Designing a minibinder against a DUF2771 protein

How can a small helical protein grip a surface that mixes greasy and aromatic side chains with polar groups and exposed backbone? That is the problem posed by this site, formed from strands and loops of a DUF2771 domain-containing protein from Actinomycetes. Structures and outcomes here are computed rather than measured, so every verdict on binding is a prediction drawn from a modeled interface.

Target: MKSYRRAGVIATVTLAGAGLLSACQKPVPLVTVLANETVTQLHPQEYCFDATHPCRKSGDDPQPIKARAGSTISIDVPKAVADKYWLVSAYSLDSSNKATAIDGAGTTLLHNQNNARITVPFTGTSYYIAIQQTNGKTAAGIWQAAVQITGSEG

Starting binder: SEERDERQKKVLRELAEDVISNGADVEEFIDRLEKVLFGVPGGGSSATIWMIEQFKEAVEEVLKERQ

Backbone model:
Amino acid sequence: MKSYRRAGVIATVTLAGAGLLSACQKPVPLVTVLANETVTQLHPQEYCFDATHPCRKSGDDPQPIKARAGSTISIDVPKAVADKYWLVSAYSLDSSNKATAIDGAGTTLLHNQNNARITVPFTGTSYYIAIQQTNGKTAAGIWQAAVQITGSEG
Amino acid sequence: SEERDERQKKVLRELAEDVISNGADVEEFIDRLEKVLFGVPGGGSSATIWMIEQFKEAVEEVLKERQ
Repeated sequence: MKSYRRAGVIATVTLAGAGLLSACQKPVPLVTVLANETVTQLHPQEYCFDATHPCRKSGDDPQPIKARAGSTISIDVPKAVADKYWLVSAYSLDSSNKATAIDGAGTTLLHNQNNARITVPFTGTSYYIAIQQTNGKTAAGIWQAAVQITGSEG
Repeated sequence: SEERDERQKKVLRELAEDVISNGADVEEFIDRLEKVLFGVPGGGSSATIWMIEQFKEAVEEVLKERQ
């Protein structure tokens, strides 16, 4: 029989104590990136559910992906991100690890949109993208990828 | 383009209204928004700088309208 009987206080307490505590933790949103016909799910380096609780931080390096020079990277975001304000920024690192934004390689600020498409630079061997979200109260999330540019002149 | 710029201003105005309606500390939010828009170490583009300036303007307009 699949329906549980209204179990006594004991069964309810046991199931709630073990299962509900594990299941109550809300998963962080993942961002999906399609590049070179490969799907990659990005875990956020930082995500804040609200302003009253500590943000979850991973400390992980930007996740590597490969993309051909001049090709399109498609970025899909879940409803928790799409319904808020988000953008994609693109940047490079110089030999001293100093970051420089790549003009025109990211997006504008997006709202009520679940997808964005960006173009991989035609030159260079690598760059970085960041998907960044705010919820109108705080900056709420950062997802990063390290893009290895293939097929470029440099 | 003028059309793209106007769409962006509309989105930034909506954000300003949300920030103020939610009772957020506007200066703290601007600092966090700059972190998000400049995101990763050392980086801001001219487009990002323009967006921040437009957002600050939108905040001032909303606050004046709600006095």

The binder has 67 residues and three helices. Each mutant is made from the best design so far and compared with it. Substitutions are always in the binder, and the residues they contact belong to the target.

What follows from R to F at position 32 with M to L at position 51? R32, in helix 2, grazes T138, and M51, in helix 3, grazes L87 and L109.

Result: The pair is predicted to be tolerated, with no gain, and is not kept. F32 lies against T134, T138, A139 and A140, while L51 only brushes L87. Extra contact need not improve a design.

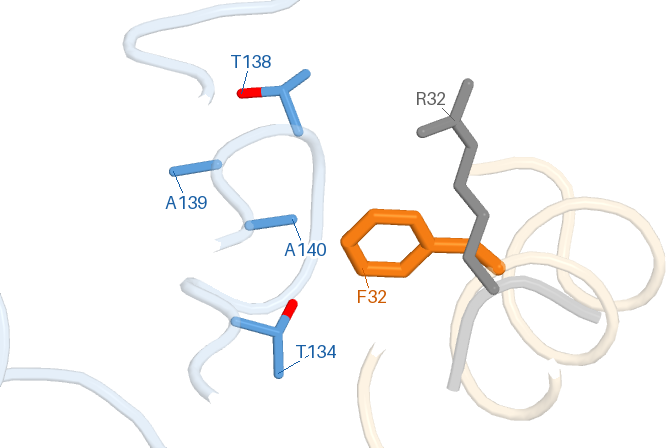
R to F at position 32 near target T134, T138, A139 and A140, with the old side chain gray, the new one orange and target residues blue. The close-ups each come from a single predicted structure, whose polar contacts are dashed; the text goes by what most predictions agree on, which may be fewer bonds.

What about V to Y at position 11 with G to R at position 42? V11, in helix 1, rests on Y85 and L109, and loop residue G42 skims A99.

Result: This mutant is expected to hurt and has no reliable pose. Tyrosine may crowd the site, or the loop may need glycine's flexibility.

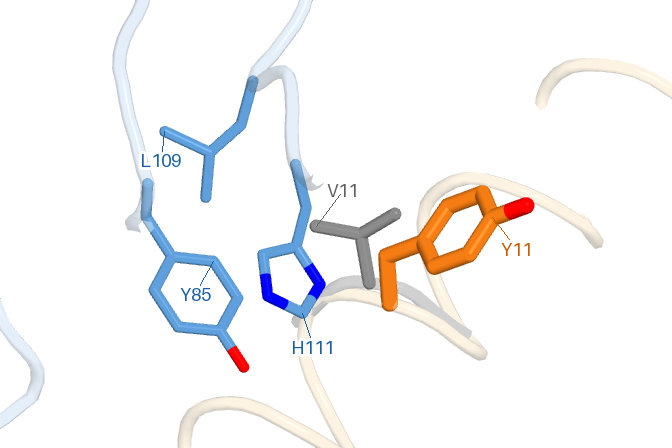
V to Y at position 11, overlaid on the earlier pose, near target Y85, L109 and H111.

How does V to I at position 40 fare? This loop valine sits against Y91.

Result: The substitution is predicted to be neutral and is set aside. I40 makes no lasting contact, while the backbone of binder L15 gains a hydrogen bond to Y85, perhaps compensating.

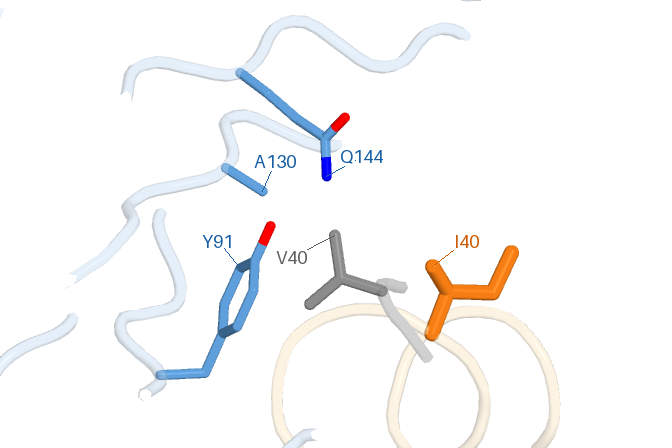
V to I at position 40 near target Y91, A130 and Q144.

What happens with L to K at position 12 and L to T at position 37? L12, in helix 1, brushes L109, and L37, in helix 2, rests on L87.

Result: Both together are predicted to be tolerated but bring no advantage, so neither stays. K12 still brushes L109. In a shifted pose, T37 hydrogen-bonds to Q132 and the backbone of binder V36 stops doing so, possibly an even trade.

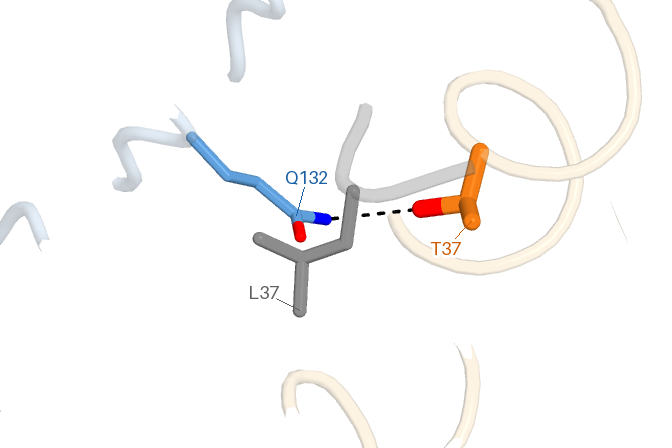
L to T at position 37 near target Q132, with the old binder overlaid on the new pose.

What do A to W at position 24 and T to Q at position 48 do? Neither A24, in a loop, nor T48, in helix 3, has a steady contact.

Result: The pair is predicted to be advantageous and becomes the best design so far. W24 covers G136 and K137, Q48 grazes S89 and Q132, and the backbones of binder L15 and L37 gain hydrogen bonds to Y85 and Q132. A flat indole plausibly suits glycine and lysine's hydrocarbon stem, though either substitution could be responsible.

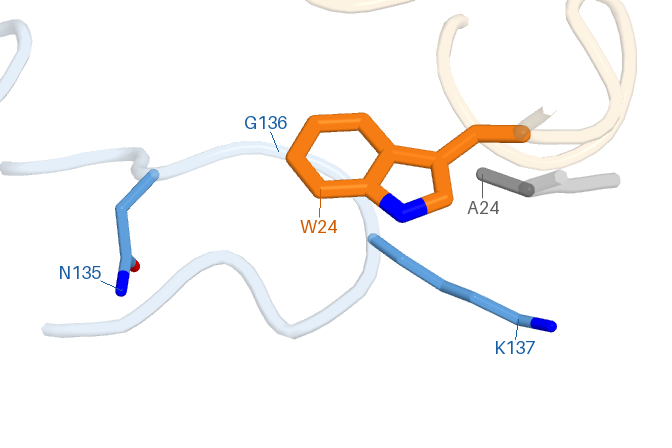
A to W at position 24 near target N135, G136 and K137.

What comes of L to V at position 15 with L to A at position 37? L15, in helix 1, leans on Y85 and hydrogen-bonds to it through its backbone, and the backbone of L37 bonds to Q132.

Result: The mutant is predicted to be severely damaging, and its placement is uncertain. Shortening both leucines may remove packing that positions the helices.

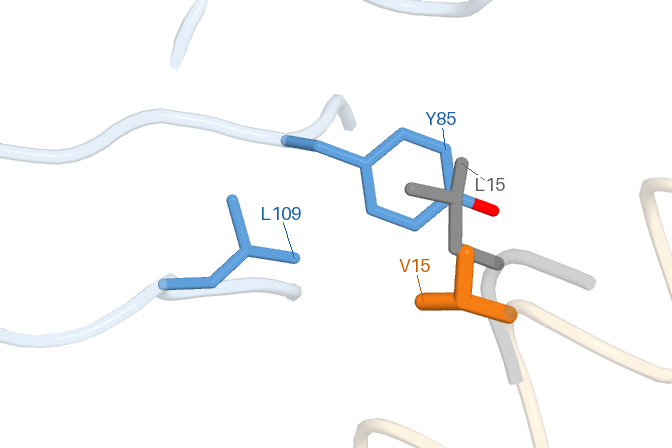
L to V at position 15 near target Y85 and L109.

How about Q to F at position 8 with V to T at position 40? Q8, in helix 1, touches T108 and hydrogen-bonds to the L109 backbone. V40 now nestles against A130, Q132 and I142.

Result: These substitutions are expected to hurt badly, and no dependable pose emerges. Phenylalanine cannot make glutamine's hydrogen bond, and threonine brings a hydroxyl to a largely nonpolar patch. Either could matter.

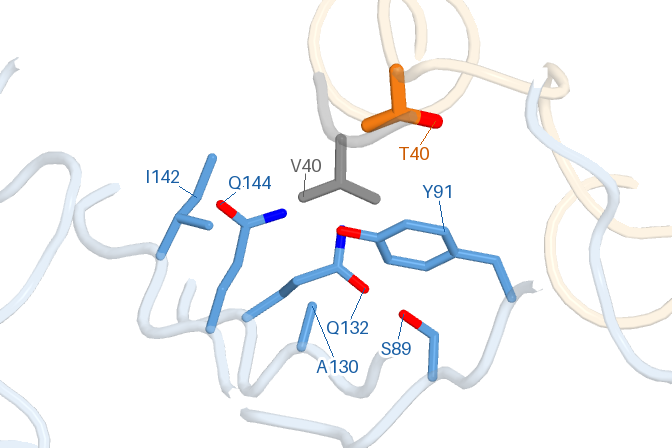
V to T at position 40, overlaid on the earlier pose, near target Y91, A130, Q132 and I142.

What does L to Q at position 37 do alone? The leucine's backbone hydrogen-bonds to Q132.

Result: It is predicted to be damaging. Q37 only grazes Q132, and binder L33, V36 and V40 lose contact with T134, Q132 and I142, respectively. Since threonine was tolerated in an earlier pair, the trouble may be glutamine's shape more than its polarity.

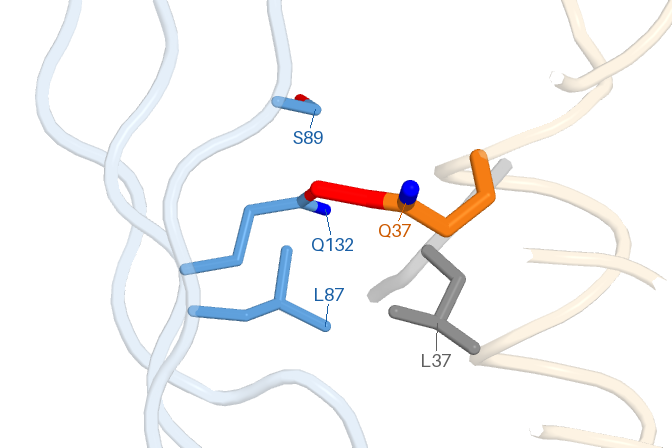
L to Q at position 37 near target L87, S89 and Q132.

What follows from E to R at position 14 with P to I at position 41? E14, in helix 1, hydrogen-bonds to H111 and, through its backbone, to Y85. Loop residue P41 rests on Y91.

Result: The prediction is heavily damaging, with no trustworthy pose. Arginine cannot accept a side-chain hydrogen bond as glutamate can, and losing proline may loosen the loop.

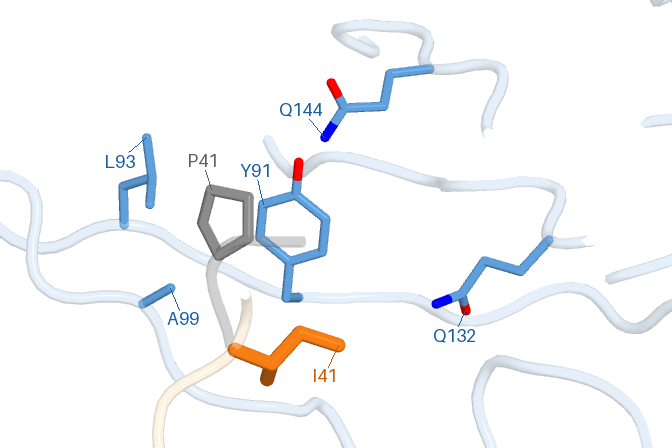
P to I at position 41, overlaid on the earlier pose, near target Y91, L93 and A99.

And P to A at position 41 alone, where proline meets Y91?

Result: This is expected to hurt. A41 touches Y91, A99 and T100, but binder L37 loses its backbone bond to Q132, and binder V40 leaves Q132 and I142. Proline's rigid ring probably holds its neighbors in place.

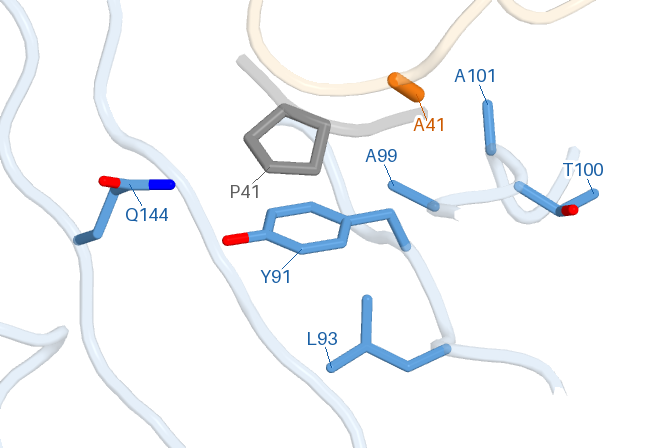
P to A at position 41 near target Y91, A99 and T100.

What happens with A to E at position 47 and M to I at position 51, both in helix 3? A47 has no steady contact, and M51 now lies on L87.

Result: The mutant is expected to help, and both substitutions are carried forward. E47 hydrogen-bonds to the G104 backbone despite the like charge of nearby D103, while I51 only brushes L87. Binder Q48 gains a hydrogen bond to Y91, and binder P41 moves from Y91 to Y128. The new bonds may outweigh the repulsion.

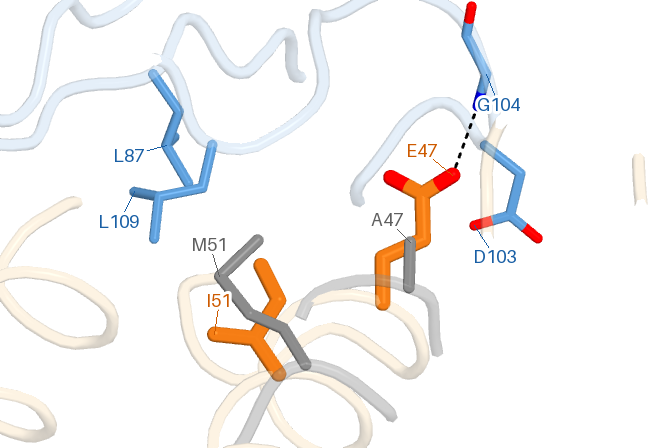
A to E at position 47 and M to I at position 51 near target L87, D103, G104 and L109.

How do L to N at position 15 and R to N at position 32 fare? L15 packs against and bonds to Y85, and R32 now lies along K137.

Result: They are predicted to be very damaging. N32 hydrogen-bonds to the backbones of G136 and K137, but N15 keeps only packing on Y85. Binder Q8 loses its bond to L109, and binder V11 leaves Y85. Polar asparagine may seat helix 1 poorly.

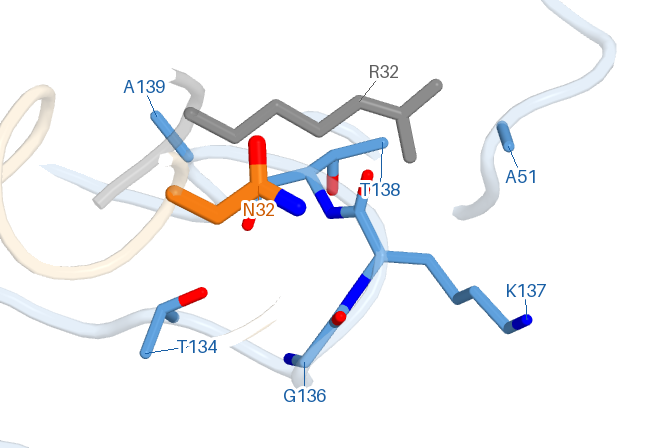
R to N at position 32 near target G136, K137 and T138.

What about E to R at position 14 with L to D at position 33? E14 bonds to Y85 and H111, and L33, in helix 2, rests on T134.

Result: This pair is expected to hurt. R14 touches H111 but makes neither hydrogen bond, and D33 has no lasting contact. Both losses are plausible causes.

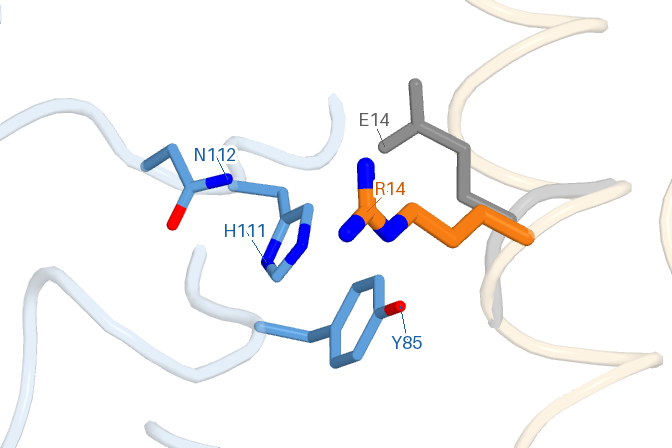
E to R at position 14 near target Y85, H111 and N112.

What does L to M at position 15 do? The leucine sits on Y85, with its backbone bonded to that residue.

Result: The substitution is predicted to be advantageous and joins the best design so far. M15 keeps both interactions and also reaches L109. A longer, flexible nonpolar chain seems to bridge the two.

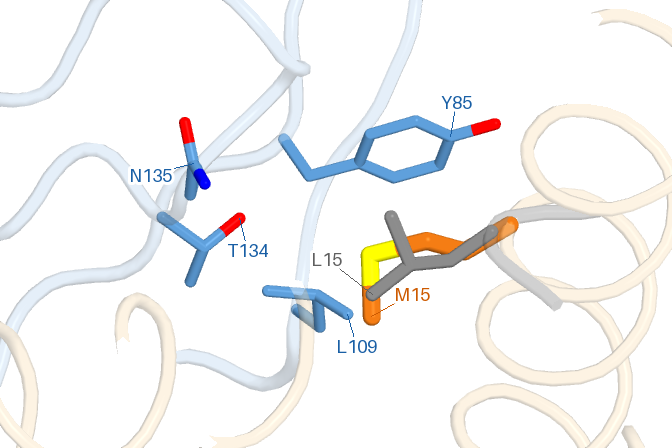
L to M at position 15 near target Y85 and L109.

What comes of V to F at position 36 with V to F at position 40? V36, in helix 2, lies against Q132, Q133 and T134, with a backbone bond to Q132. V40 touches Y91, Q132 and I142.

Result: The mutant is expected to hurt greatly. F36 keeps valine's contacts, but F40 loses I142, and binder L37 loses its bond to Q132. The rings may be too bulky.

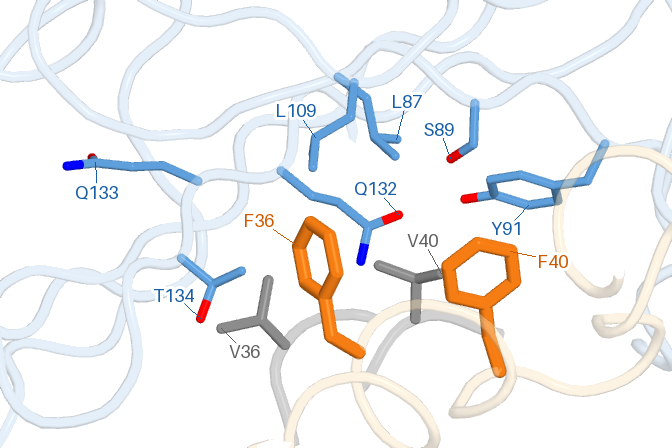
V to F at positions 36 and 40 near target Y91, Q132, Q133 and T134.

What about V to F at position 40 alone, beside Y91, Q132 and I142?

Result: It is predicted to be severely damaging by itself. F40 trades I142 for A130, the pose moves, and binder L37 again loses its bond. This spot appears to accommodate a compact aliphatic side chain but not a ring.

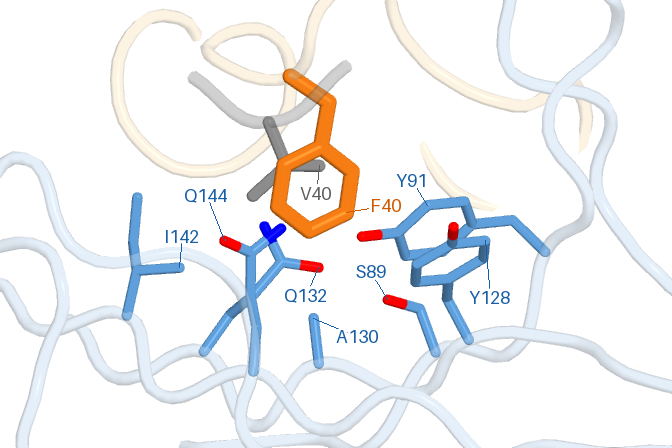
V to F at position 40 near target Y91, A130, Q132 and I142.

What follows from M to L at position 15 with V to F at position 36? M15 spans Y85 and L109, and V36 rests on Q132, Q133 and T134.

Result: The pair is expected to hurt badly. L15 gives up L109. F36 keeps its contacts, yet binder L37 and Q48 lose their bonds to Q132. Crowding is plausible, but undoing the helpful methionine probably contributes too.

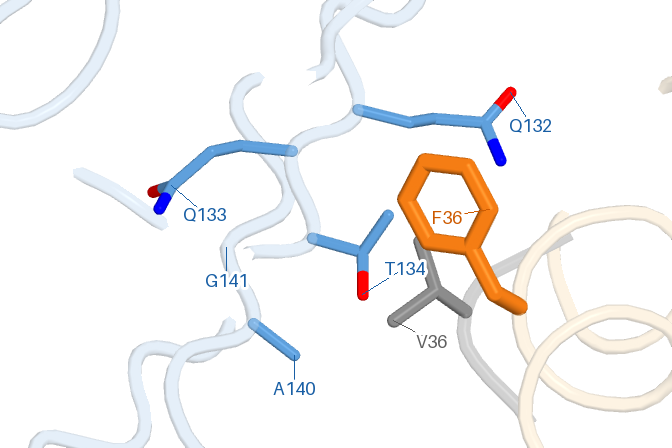
V to F at position 36 near target Q132, Q133 and T134.

How do L to F at position 33 and P to A at position 41 fare? L33 touches T134, and P41 rests on Y128 and bonds to it through its backbone.

Result: This mutant is predicted to be damaging. F33 keeps T134, but A41 moves to A99, T100 and A101, and binder E14 loses both hydrogen bonds. Alanine alone hurt earlier, so phenylalanine need not be at fault.

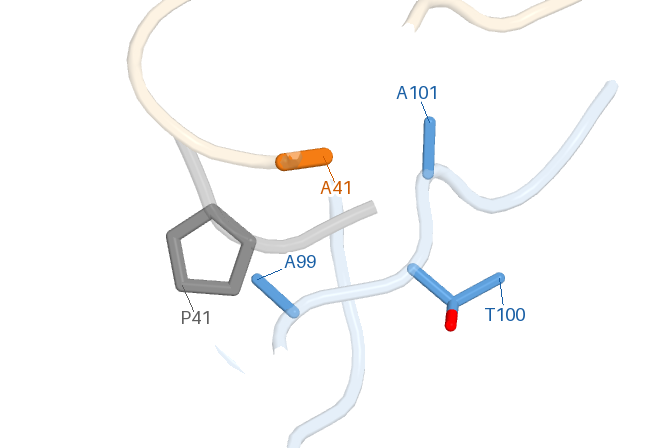
P to A at position 41 near target A99, T100 and A101, with the old binder overlaid on the new pose.

The best design overall carries W24, Q48, E47, I51 and M15. It is predicted to be far better than the start, with a confidently modeled interface.

Final binder: SEERDERQKKVLREMAEDVISNGWDVEEFIDRLEKVLFGVPGGGSSEQIWIIEQFKEAVEEVLKERQ

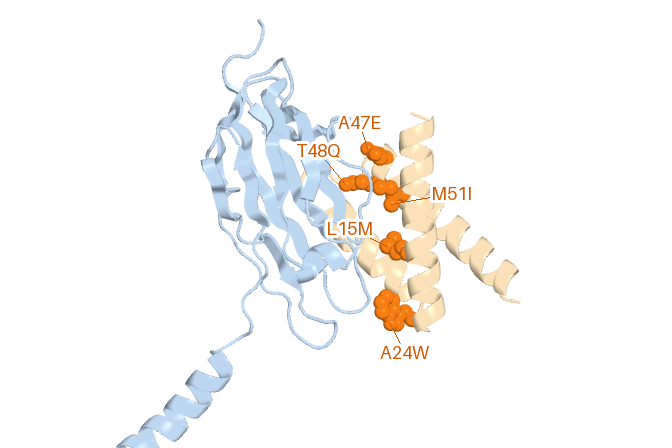
The final complex, with the target pale blue, the binder pale orange and side chains that differ from the start as orange spheres.

What does this target want? Along helix 1, the predictions favor nonpolar side chains at binder positions 11 and 15 against target Y85 and L109, with methionine best among those tried at 15. These are flanked by hydrogen-bonding residues: binder Q8 to the target L109 backbone, E14 to target H111, and D18 to target Y85.

Around target Q132, they favor compact valines at binder positions 36 and 40, leucines at 33 and 37, and proline at 41, with the backbones of 36 and 37 bonded to that glutamine. Binder W24 covers target G136 and K137, and binder Q48 bonds to target Y91 and Q132, though these two, like E47 and I51, are supported only as a pair.

The predictions argue against phenylalanine at binder position 40, glutamine at 37 and alanine at 41. Less certainly, since they appear only in pairs, they disfavor a ring at 8, 11 or 36, arginine at 14, aspartate at 33, and a short or polar side chain at 15.